We begin with an antibody Fv sitting against a KOW domain-containing protein from Intramacronucleata.

The target sequence: MGKIMKPGRVVILLAGRHAGKKAIIVRQHDDGKKDKKFAHALVAGIERNPLKVTGRMSQKKIARRSKVKPFVKLVNYNHLMPTRYLVATEIDLKTSVSEDKLANKESRKQMKREVRKLFEEKYNNPAPKSDKTNHVGFFFKKLRF

The starting design: VH: EVQLVESGGGLIQPGGSLRLSCAASGLTFSSNFMHWVRQAPGKGLEWVSVLHPNGRTRYADSVKGRFTISRNNSKNTLYLQMNSLRAEDTAIYYCARLHMGSLDSWGQGTLVTVSS VL: DIQMTQSPSSVSASVGDRVTITCRASQGDINFLAWYQQKPGKAPQLLIYAVDYRPSGVPPRFSGSGSGTDFTLTITSLQPEDFASYYCQQASLLLLITFGGGTKVEIK

Structure prediction before any mutation:
Amino acid sequence: MGKIMKPGRVVILLAGRHAGKKAIIVRQHDDGKKDKKFAHALVAGIERNPLKVTGRMSQKKIARRSKVKPFVKLVNYNHLMPTRYLVATEIDLKTSVSEDKLANKESRKQMKREVRKLFEEKYNNPAPKSDKTNHVGFFFKKLRF
Amino acid sequence: EVQLVESGGGLIQPGGSLRLSCAASGLTFSSNFMHWVRQAPGKGLEWVSVLHPNGRTRYADSVKGRFTISRNNSKNTLYLQMNSLRAEDTAIYYCARLHMGSLDSWGQGTLVTVSS
Amino acid sequence: DIQMTQSPSSVSASVGDRVTITCRASQGDINFLAWYQQKPGKAPQLLIYAVDYRPSGVPPRFSGSGSGTDFTLTITSLQPEDFASYYCQQASLLLLITFGGGTKVEIK
């Protein structure tokens, strides 16, 4: 029986500045750490979703409106709701996102740029087929609470 | 280790009021979703109310306008104020903590009997 | 609100039997389903969460399955201590929760 909180799990934040936003678990700490003794996870998510685009728009306008604003942070499990959606193979954040990059303003900026690039690539080039529900599509869809 | 202990149940006449308490240890309310769930004698479980970490509340239709969920963070105590009580409110009342989409910690319950 | 229809309402079985309990959701927009065990005179206890995940300390003879609107709790070798009532609980993406009507399992 596998763990529900694992890399690639789509979660919804339940509190704080990003309440209602979706994120992907990058790394879980089920037992916590010595400086954070509660269960928590490193997550990367979407702070601002892409805007809608139409066929009448120019390629420049479409590119601008397809931008994603990401966030990366550590979140207490109590402030995460897991979803049934798992995107581990489609969106791999292991090389771009790590906790040590959160400690420094410049490394954090660089990490967010890499995450934005990856999210925008997956948003703009969706996988054509899946046997199951559109897990990547759910991640980019705006939820209304 | 999370522990929840309810108190304040008893016998009350219809139309009366009663306030239930749930003393918590091993958690803080600003980080947890807290629920009240009740069970009438011989019946199933019925959700009553939720208090969000941010203070938002929701209620079952059967108690809306009559019951109020609240907390005192410094005492680490959850409350259920029950007004205009009816016979059908007779039940054991449990407080419970939502964790990862399920109620993983429950108190022992406190009995409320509404009878003439 | 999403209604949960749980069946059967009761079952009488022998030690060692396989017991199956089902829950059906009235709508397919639930996120996860949990199962609870309640022994007489005691508070409910979480048995299965997120459809098929077993918390630490829950015996492996308990398993959950299902998707969409149809969900199942299975006890593969019923033991005397499994005499209890069982409830399903749905959670939606909007954090609404609803319980099924319950199933009483009686050991012969």

Numbering runs sequentially along each chain, without an antibody scheme. Binder residues carry a VH or VL label, and all others belong to the target. Every structure and outcome here is computed, and none is measured.

The Fv rests mostly on target loops. VH Asn32 and VH His99 hydrogen-bond to Asn78, VH Phe33 covers Leu14, and VH Met100 lies against Met5, Tyr77 and Pro82. VL Ile30, VL Asn31 and VL Phe32 meet the stretch from Pro82 to Arg84, while VL Tyr53 lies along the target's N-terminus. VL Leu93 reaches Thr83 and Phe138, and VL Leu95 touches Met81. This is our first working design.

## Round 1: VH 32 and 100, VL 31

Under VH Asn32→Gln, VH Met100→Tyr and VL Asn31→Gln, predicted affinity for the target goes down. Each glutamine keeps an amide but moves it one carbon farther out. VH Gln32 loses the hydrogen bond to Asn78, and VL Gln31 merely rests on Arg84, where asparagine bonded to the backbone of Pro82 and Arg84. VH Tyr100 trades Tyr77 for Ile4, and VL Phe32 loses much of its packing. The longer amides may overshoot their partners, though we cannot separate the three effects. We drop them all.

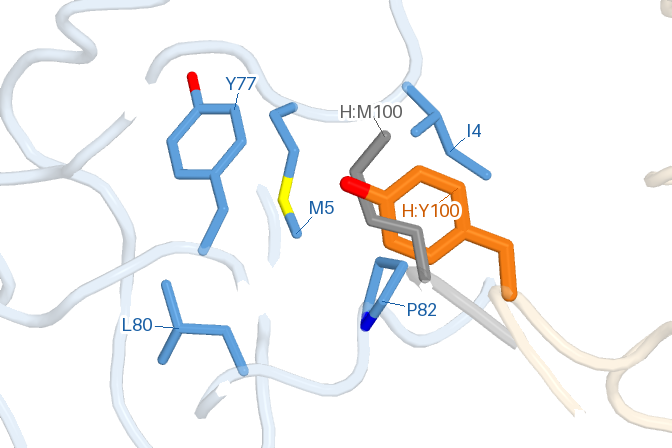
VH Met100→Tyr near Ile4, Met5, Tyr77, Leu80 and Pro82, with the old side chain gray, the new one orange and target residues blue. The close-ups each come from a single predicted structure, whose polar contacts are dashed; the text counts only contacts that most of the models share.

## Round 2: VL 32, 53 and 92

Carrying VL Phe32→Tyr, VL Tyr53→Met and VL Ser92→Asn, the modelled complex appears far less stable than the working design. Previously, VL Phe32 lay against Ile4 and Pro82 through Arg84, VL Tyr53 covered Met1 through Ile4, and VL Ser92 grazed Met81. The variant cannot be placed reliably on the target, so we have no new contacts to explain the drop. We discard it.

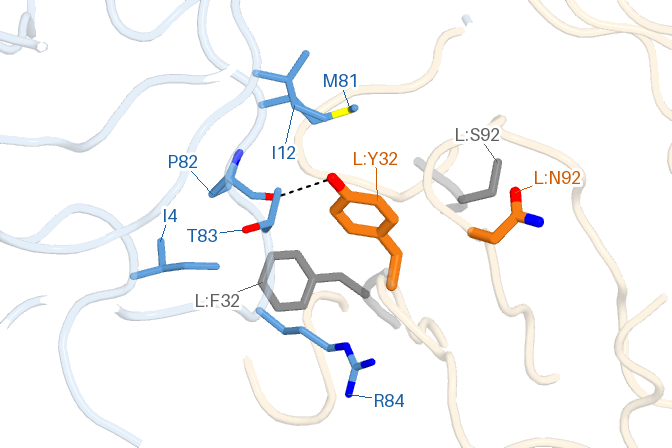
VL Phe32→Tyr and VL Ser92→Asn with target Ile4, Ile12 and Met81 through Arg84.

## Round 3: VL 52

VL Asp52→Tyr leaves the binder's predicted hold on the target about as it was. The aspartate in CDR-L2 only brushes Met1, whereas the ring settles against it. A chain terminus is often mobile, so covering it may be worth little. We keep the aspartate.

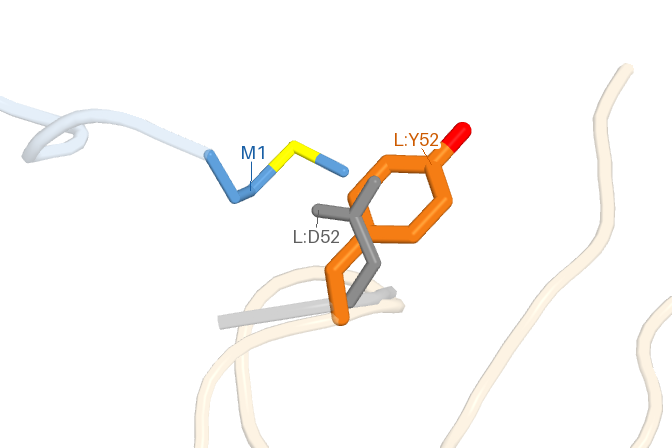
VL Asp52→Tyr beside target Met1.

## Round 4: VL 29

VL Asp29→Ser, applied to this Fv, yields a binder predicted to be tighter. Neither side chain at this CDR-L1 position makes a lasting target contact, but the pose shifts. The VH Ser31 backbone gains a hydrogen bond to Asn78, and VH Phe33 picks up Ala15 and His79. Meanwhile, VL Ile30 loses its bond to Arg84, and VL Asn31 lets go of Pro82 and Thr83. The benefit looks indirect, and the contacts do not reveal why removing this charge moves the Fv. This becomes the working design.

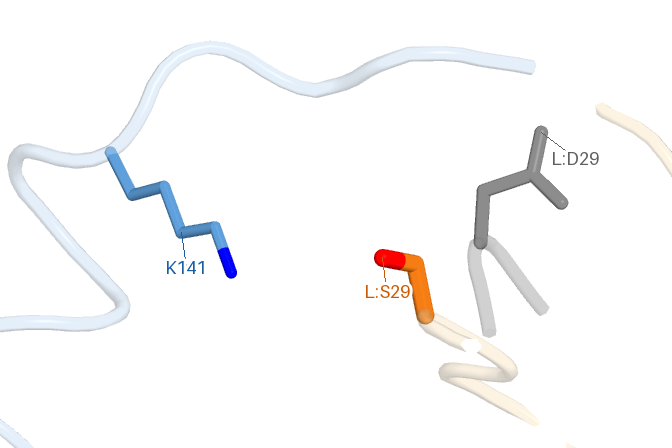
VL Asp29→Ser and target Lys141, with the old binder laid onto the new pose.

## Round 5: VH 53, VL 32 and 51

When VH Pro53→Val, VL Phe32→Gly and VL Val51→Ala are introduced, the predicted complex is tighter. All three positions lose contact. VH Val53 only skims Ala15 and His79, where proline pressed on His79. VL Gly32 gives up the ring that, in the shifted pose, lay on Met81, and VL Ala51 no longer grazes Arg84.

The gains are next door. VL Ile30 now rests on Thr83 and pairs backbone to backbone with Arg84, and VL Asn31 takes over Met81, although VH Ser31 loses Asn78 and VH Phe33 loses Ala15. Less bulk may let CDR-L1 settle closer, but the credit belongs to the set. We carry all three forward.

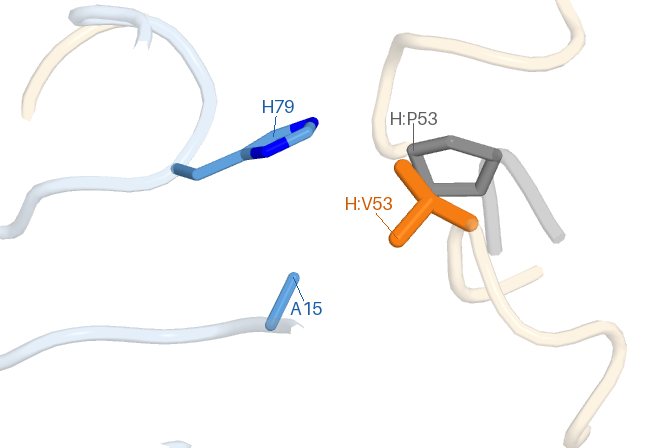
VH Pro53→Val beside target Ala15 and His79.

## Round 6: VH 31, 58, 99 and 100

The variant with VH Ser31→Asp, VH Arg58→Tyr, VH His99→Leu and VH Met100→Leu outperforms the working design in predicted binding. VH Asp31 hydrogen-bonds through its backbone to both Asn78 and His79, where serine reached only His79. In CDR-H3, VH Leu99 replaces histidine's hydrogen bond to Asn78 with packing and stays on Tyr77, while VH Leu100 keeps Met5, Tyr77 and Pro82. VH position 58 has no lasting contact before or after. Elsewhere, VH Val53 closes on Ala15 and VL Leu93 leaves Ile12.

Leucine is nonpolar and less flexible than methionine, which plausibly suits this hydrophobic patch. No mutation is isolated here, and all four join the working design.

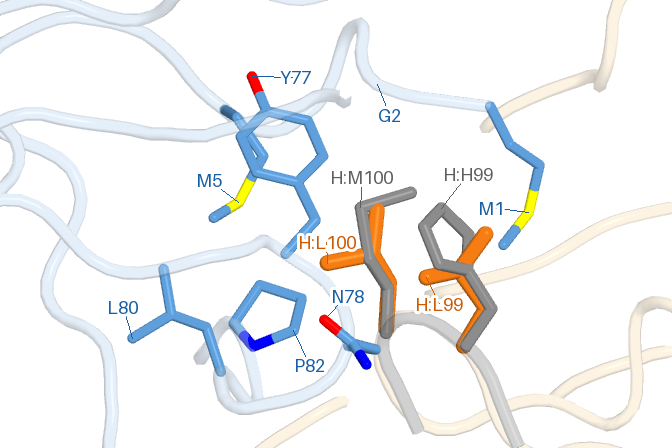
VH Met100→Leu and VH His99→Leu among target residues including Met5, Tyr77, Asn78 and Pro82.

## Round 7: VH 31 and 100, VL 29 and 53

Under VH Asp31→Tyr, VH Leu100→Val, VL Ser29→Ala and VL Tyr53→Trp, predicted affinity falls sharply. VH Tyr31 keeps the backbone bonds and adds Phe38, but the shorter VH Val100 misses Tyr77. VL Trp53 still covers the N-terminus, yet lacks the hydrogen bond that tyrosine now makes to Arg9. VL Ala29 loses a faint touch on Arg84, and both the VL Ile30 bond to Arg84 and the VH Val53 contact with Ala15 disappear. These losses probably outweigh the added aromatic contact. We keep none of the mutations.

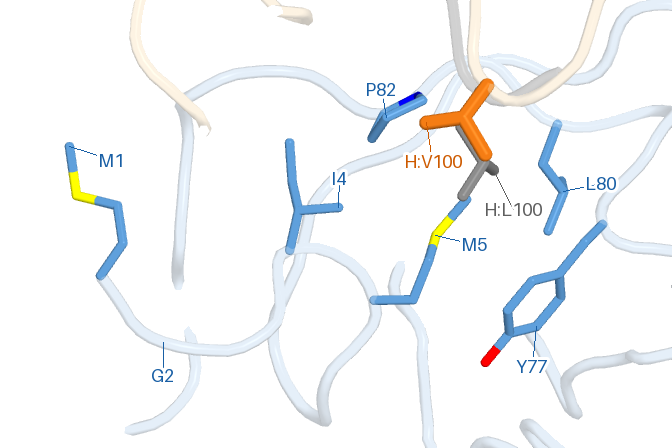
VH Leu100→Val with target residues including Met5, Tyr77, Leu80 and Pro82.

## Round 8: VL 92

Carrying VL Ser92→Asp, the modelled complex appears about as stable as the working design. Both side chains only graze Met81 from CDR-L3, and the new charge finds no partner on the target. Serine stays.

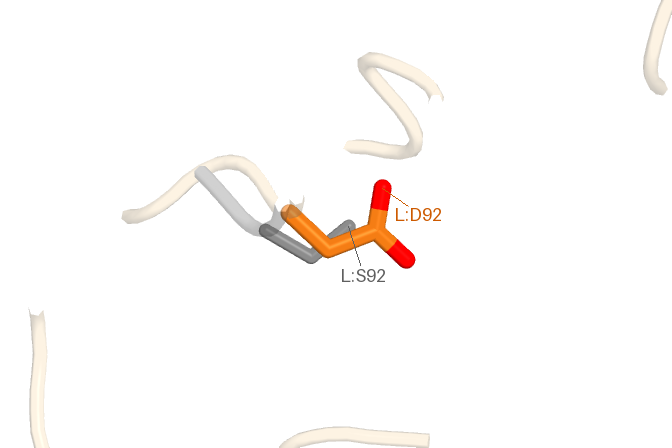
VL Ser92→Asp, with no target residue close enough to draw.

## Round 9: VH 101

VH Gly101→Ala leaves the predicted hold essentially unchanged. Glycine in CDR-H3 skims Met81 and Pro82, and the added methyl sits against Met81. There seems to be room for it but little reward, so we keep glycine.

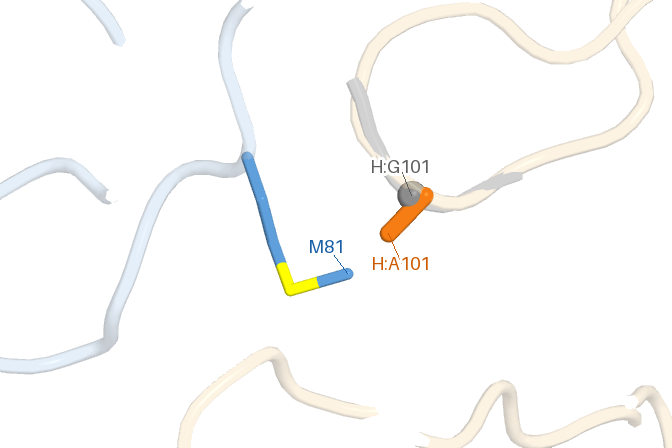
VH Gly101→Ala beside target Met81.

## Round 10: VH 54 and 101, VL 91

VH Asn54→Ser, VH Gly101→Ala and VL Ala91→Val together yield a binder predicted to match the working design. VH position 54 stays off the target, VH Ala101 this time only skims Met81 and Pro82, and VL Val91 just reaches Met81. Such glancing contacts probably bury too little surface to matter. We leave them behind.

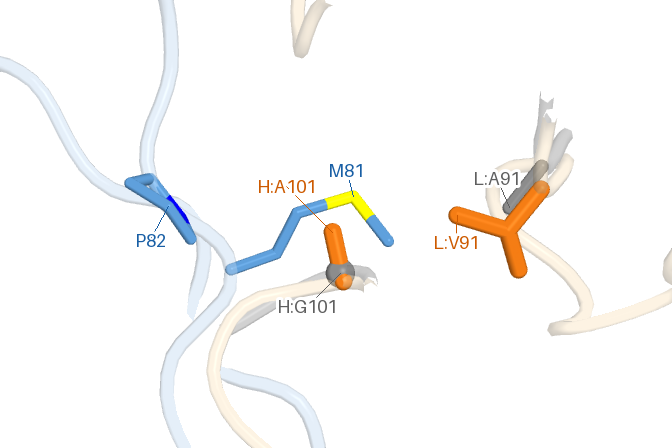
VH Gly101→Ala and VL Ala91→Val near target Met81 and Pro82.

## Round 11: VH 100, VL 53, 92 and 95

When VH Leu100→Ala, VL Tyr53→Phe, VL Ser92→Pro and VL Leu95→Ile are introduced, the predicted complex is much weaker. VH Ala100 keeps Pro82 but loses Met5 and Tyr77. VL Phe53 still covers Lys3 and Ile4, but has no hydroxyl to offer Arg9. VL Pro92 withdraws from Met81, VL Ile95 only brushes Leu14 where leucine sat firmly, and VH Val53 loses Ala15. As in round 7, a shorter VH 100 and a missing Arg9 bond come together, so either or both may matter. We discard the set.

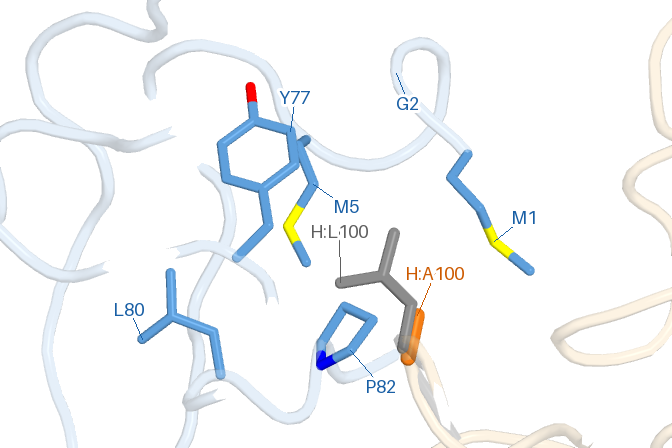
VH Leu100→Ala with target residues including Met5, Tyr77, Leu80 and Pro82.

## Round 12: VH 32 and 100, VL 31 and 49

The variant with VH Asn32→Arg, VH Leu100→Ala, VL Asn31→Ser and VL Tyr49→Ile underperforms the working design in predicted binding. VH Arg32 preserves the bond to Asn78, but VH Ala100 again keeps only Pro82, and VL Ser31 replaces packing on Met81 with scattered light touches. In the framework, VL Ile49 retains Met1 but loses tyrosine's contact with Ile4 and its bond to the Lys3 backbone.

Gains include a salt bridge from VL Asp52 to Arg84 and a hydrogen bond from VH Asp31 to Asn76. However, VH Asp31 loses Asn78, VH Val53 leaves Ala15 and VH Leu99 leaves Tyr77. The new polar contacts apparently cannot make up for the losses, and the working design stands.

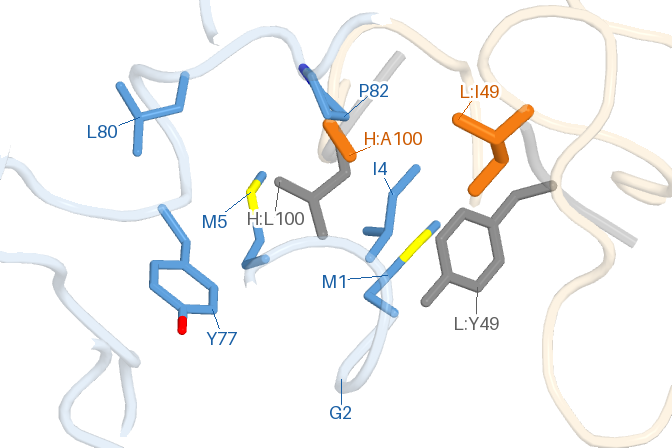
VH Leu100→Ala and VL Tyr49→Ile with target residues including Met1, Ile4, Met5, Tyr77 and Pro82.

## Round 13: VL 55

Under VL Pro55→Gln, predicted affinity holds steady. Proline grazes Met1 from CDR-L2, and glutamine makes no lasting contact. As in round 3, Met1 seems to count for little. Proline stays.

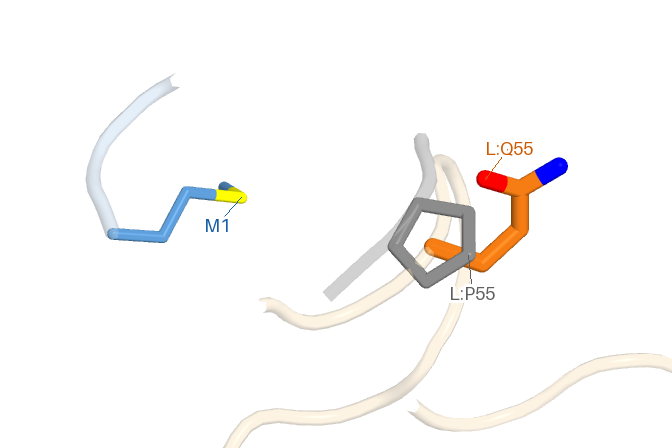
VL Pro55→Gln near target Met1.

## Round 14: VH 31 and 98, VL 31 and 94

Carrying VH Asp31→Asn, VH Leu98→Pro, VL Asn31→Gly and VL Leu94→Gln, the modelled complex appears roughly as stable as the working design. VH Asn31 keeps the backbone bonds to Asn78 and His79, suggesting that they need no charge. VH position 98 swaps a light touch on Leu14 for one on Asn78, VL Gly31 loosens from Met81, and VL position 94 still grazes Phe145. VL Ile30 loses its Arg84 bond, while VH Val53 moves from Ala15 to His79 and VL Leu93 regains Ile12. The trades may cancel, and we adopt none.

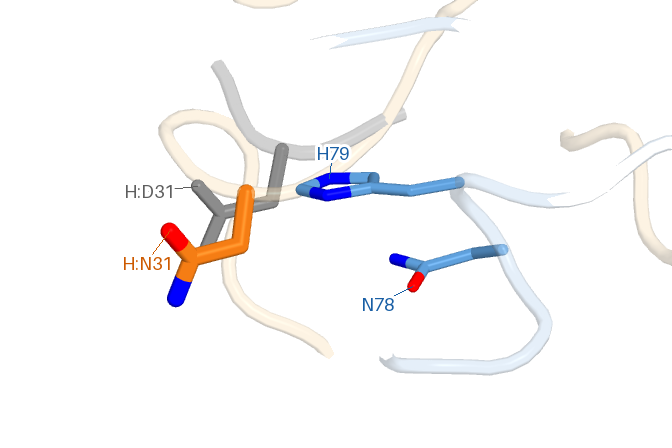
VH Asp31→Asn beside target Asn78 and His79.

## Round 15: VL 97

VL Ile97→Phe leaves the predicted hold much as it was. Neither side chain at this CDR-L3 position engages the target, which presumably explains the indifference. We keep isoleucine.

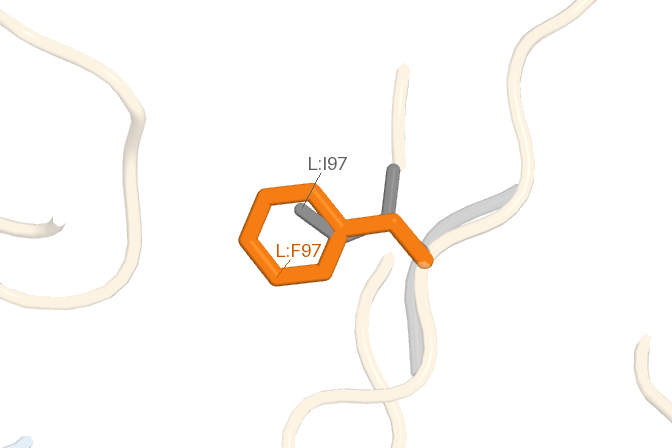
VL Ile97→Phe, with no target residue near enough to draw.

The best design overall is the one from round 6, which also carries the mutations of rounds 4 and 5. It is predicted to bind far better than the start, with a confidently modelled interface.

Its sequence: VH: EVQLVESGGGLIQPGGSLRLSCAASGLTFSDNFMHWVRQAPGKGLEWVSVLHVNGRTYYADSVKGRFTISRNNSKNTLYLQMNSLRAEDTAIYYCARLLLGSLDSWGQGTLVTVSS VL: DIQMTQSPSSVSASVGDRVTITCRASQGSINGLAWYQQKPGKAPQLLIYAADYRPSGVPPRFSGSGSGTDFTLTITSLQPEDFASYYCQQASLLLLITFGGGTKVEIK

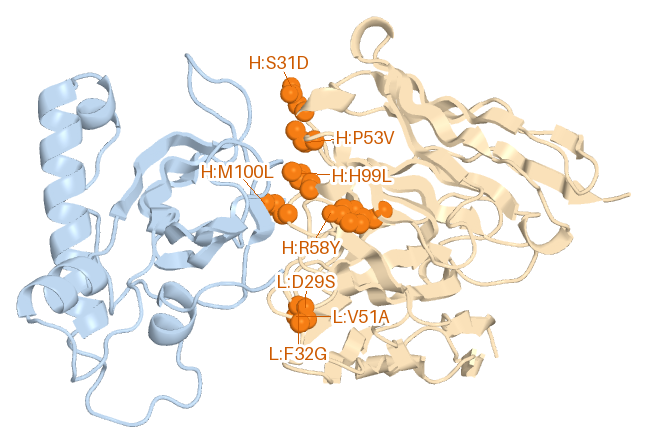
The whole final complex, with the target pale blue, the binder pale orange and side chains that differ from the start as orange spheres.

So what does this target want? The predictions favor a nonpolar side chain at VH 100 that spans Met5, Tyr77 and Pro82, as leucine and methionine do, with leucine beside it at VH 99. Around Asn78 and His79, they favor hydrogen bonds from VH Asn32 and the backbone of VH 31. They also favor tyrosines at VL 49 and VL 53, whose rings cover the N-terminus and whose hydroxyls can reach the Lys3 backbone and Arg9.

In CDR-L1, the favored design has serine at VL 29 and glycine at VL 32, with VL Ile30 on the Arg84 backbone and Phe138, and VL Asn31 on Met81. Hydrophobic side chains complete the interface: VH Phe33 and VL Leu95 on Leu14, VH Val53 on Ala15, and VL Leu93 on Leu143 and Phe145.

The predictions argue against giving up Tyr77 at VH 100 or replacing either VL tyrosine, although those mutations only ever appear alongside others. Extra contact with Met1 or Met81 alone brings no clear predicted gain.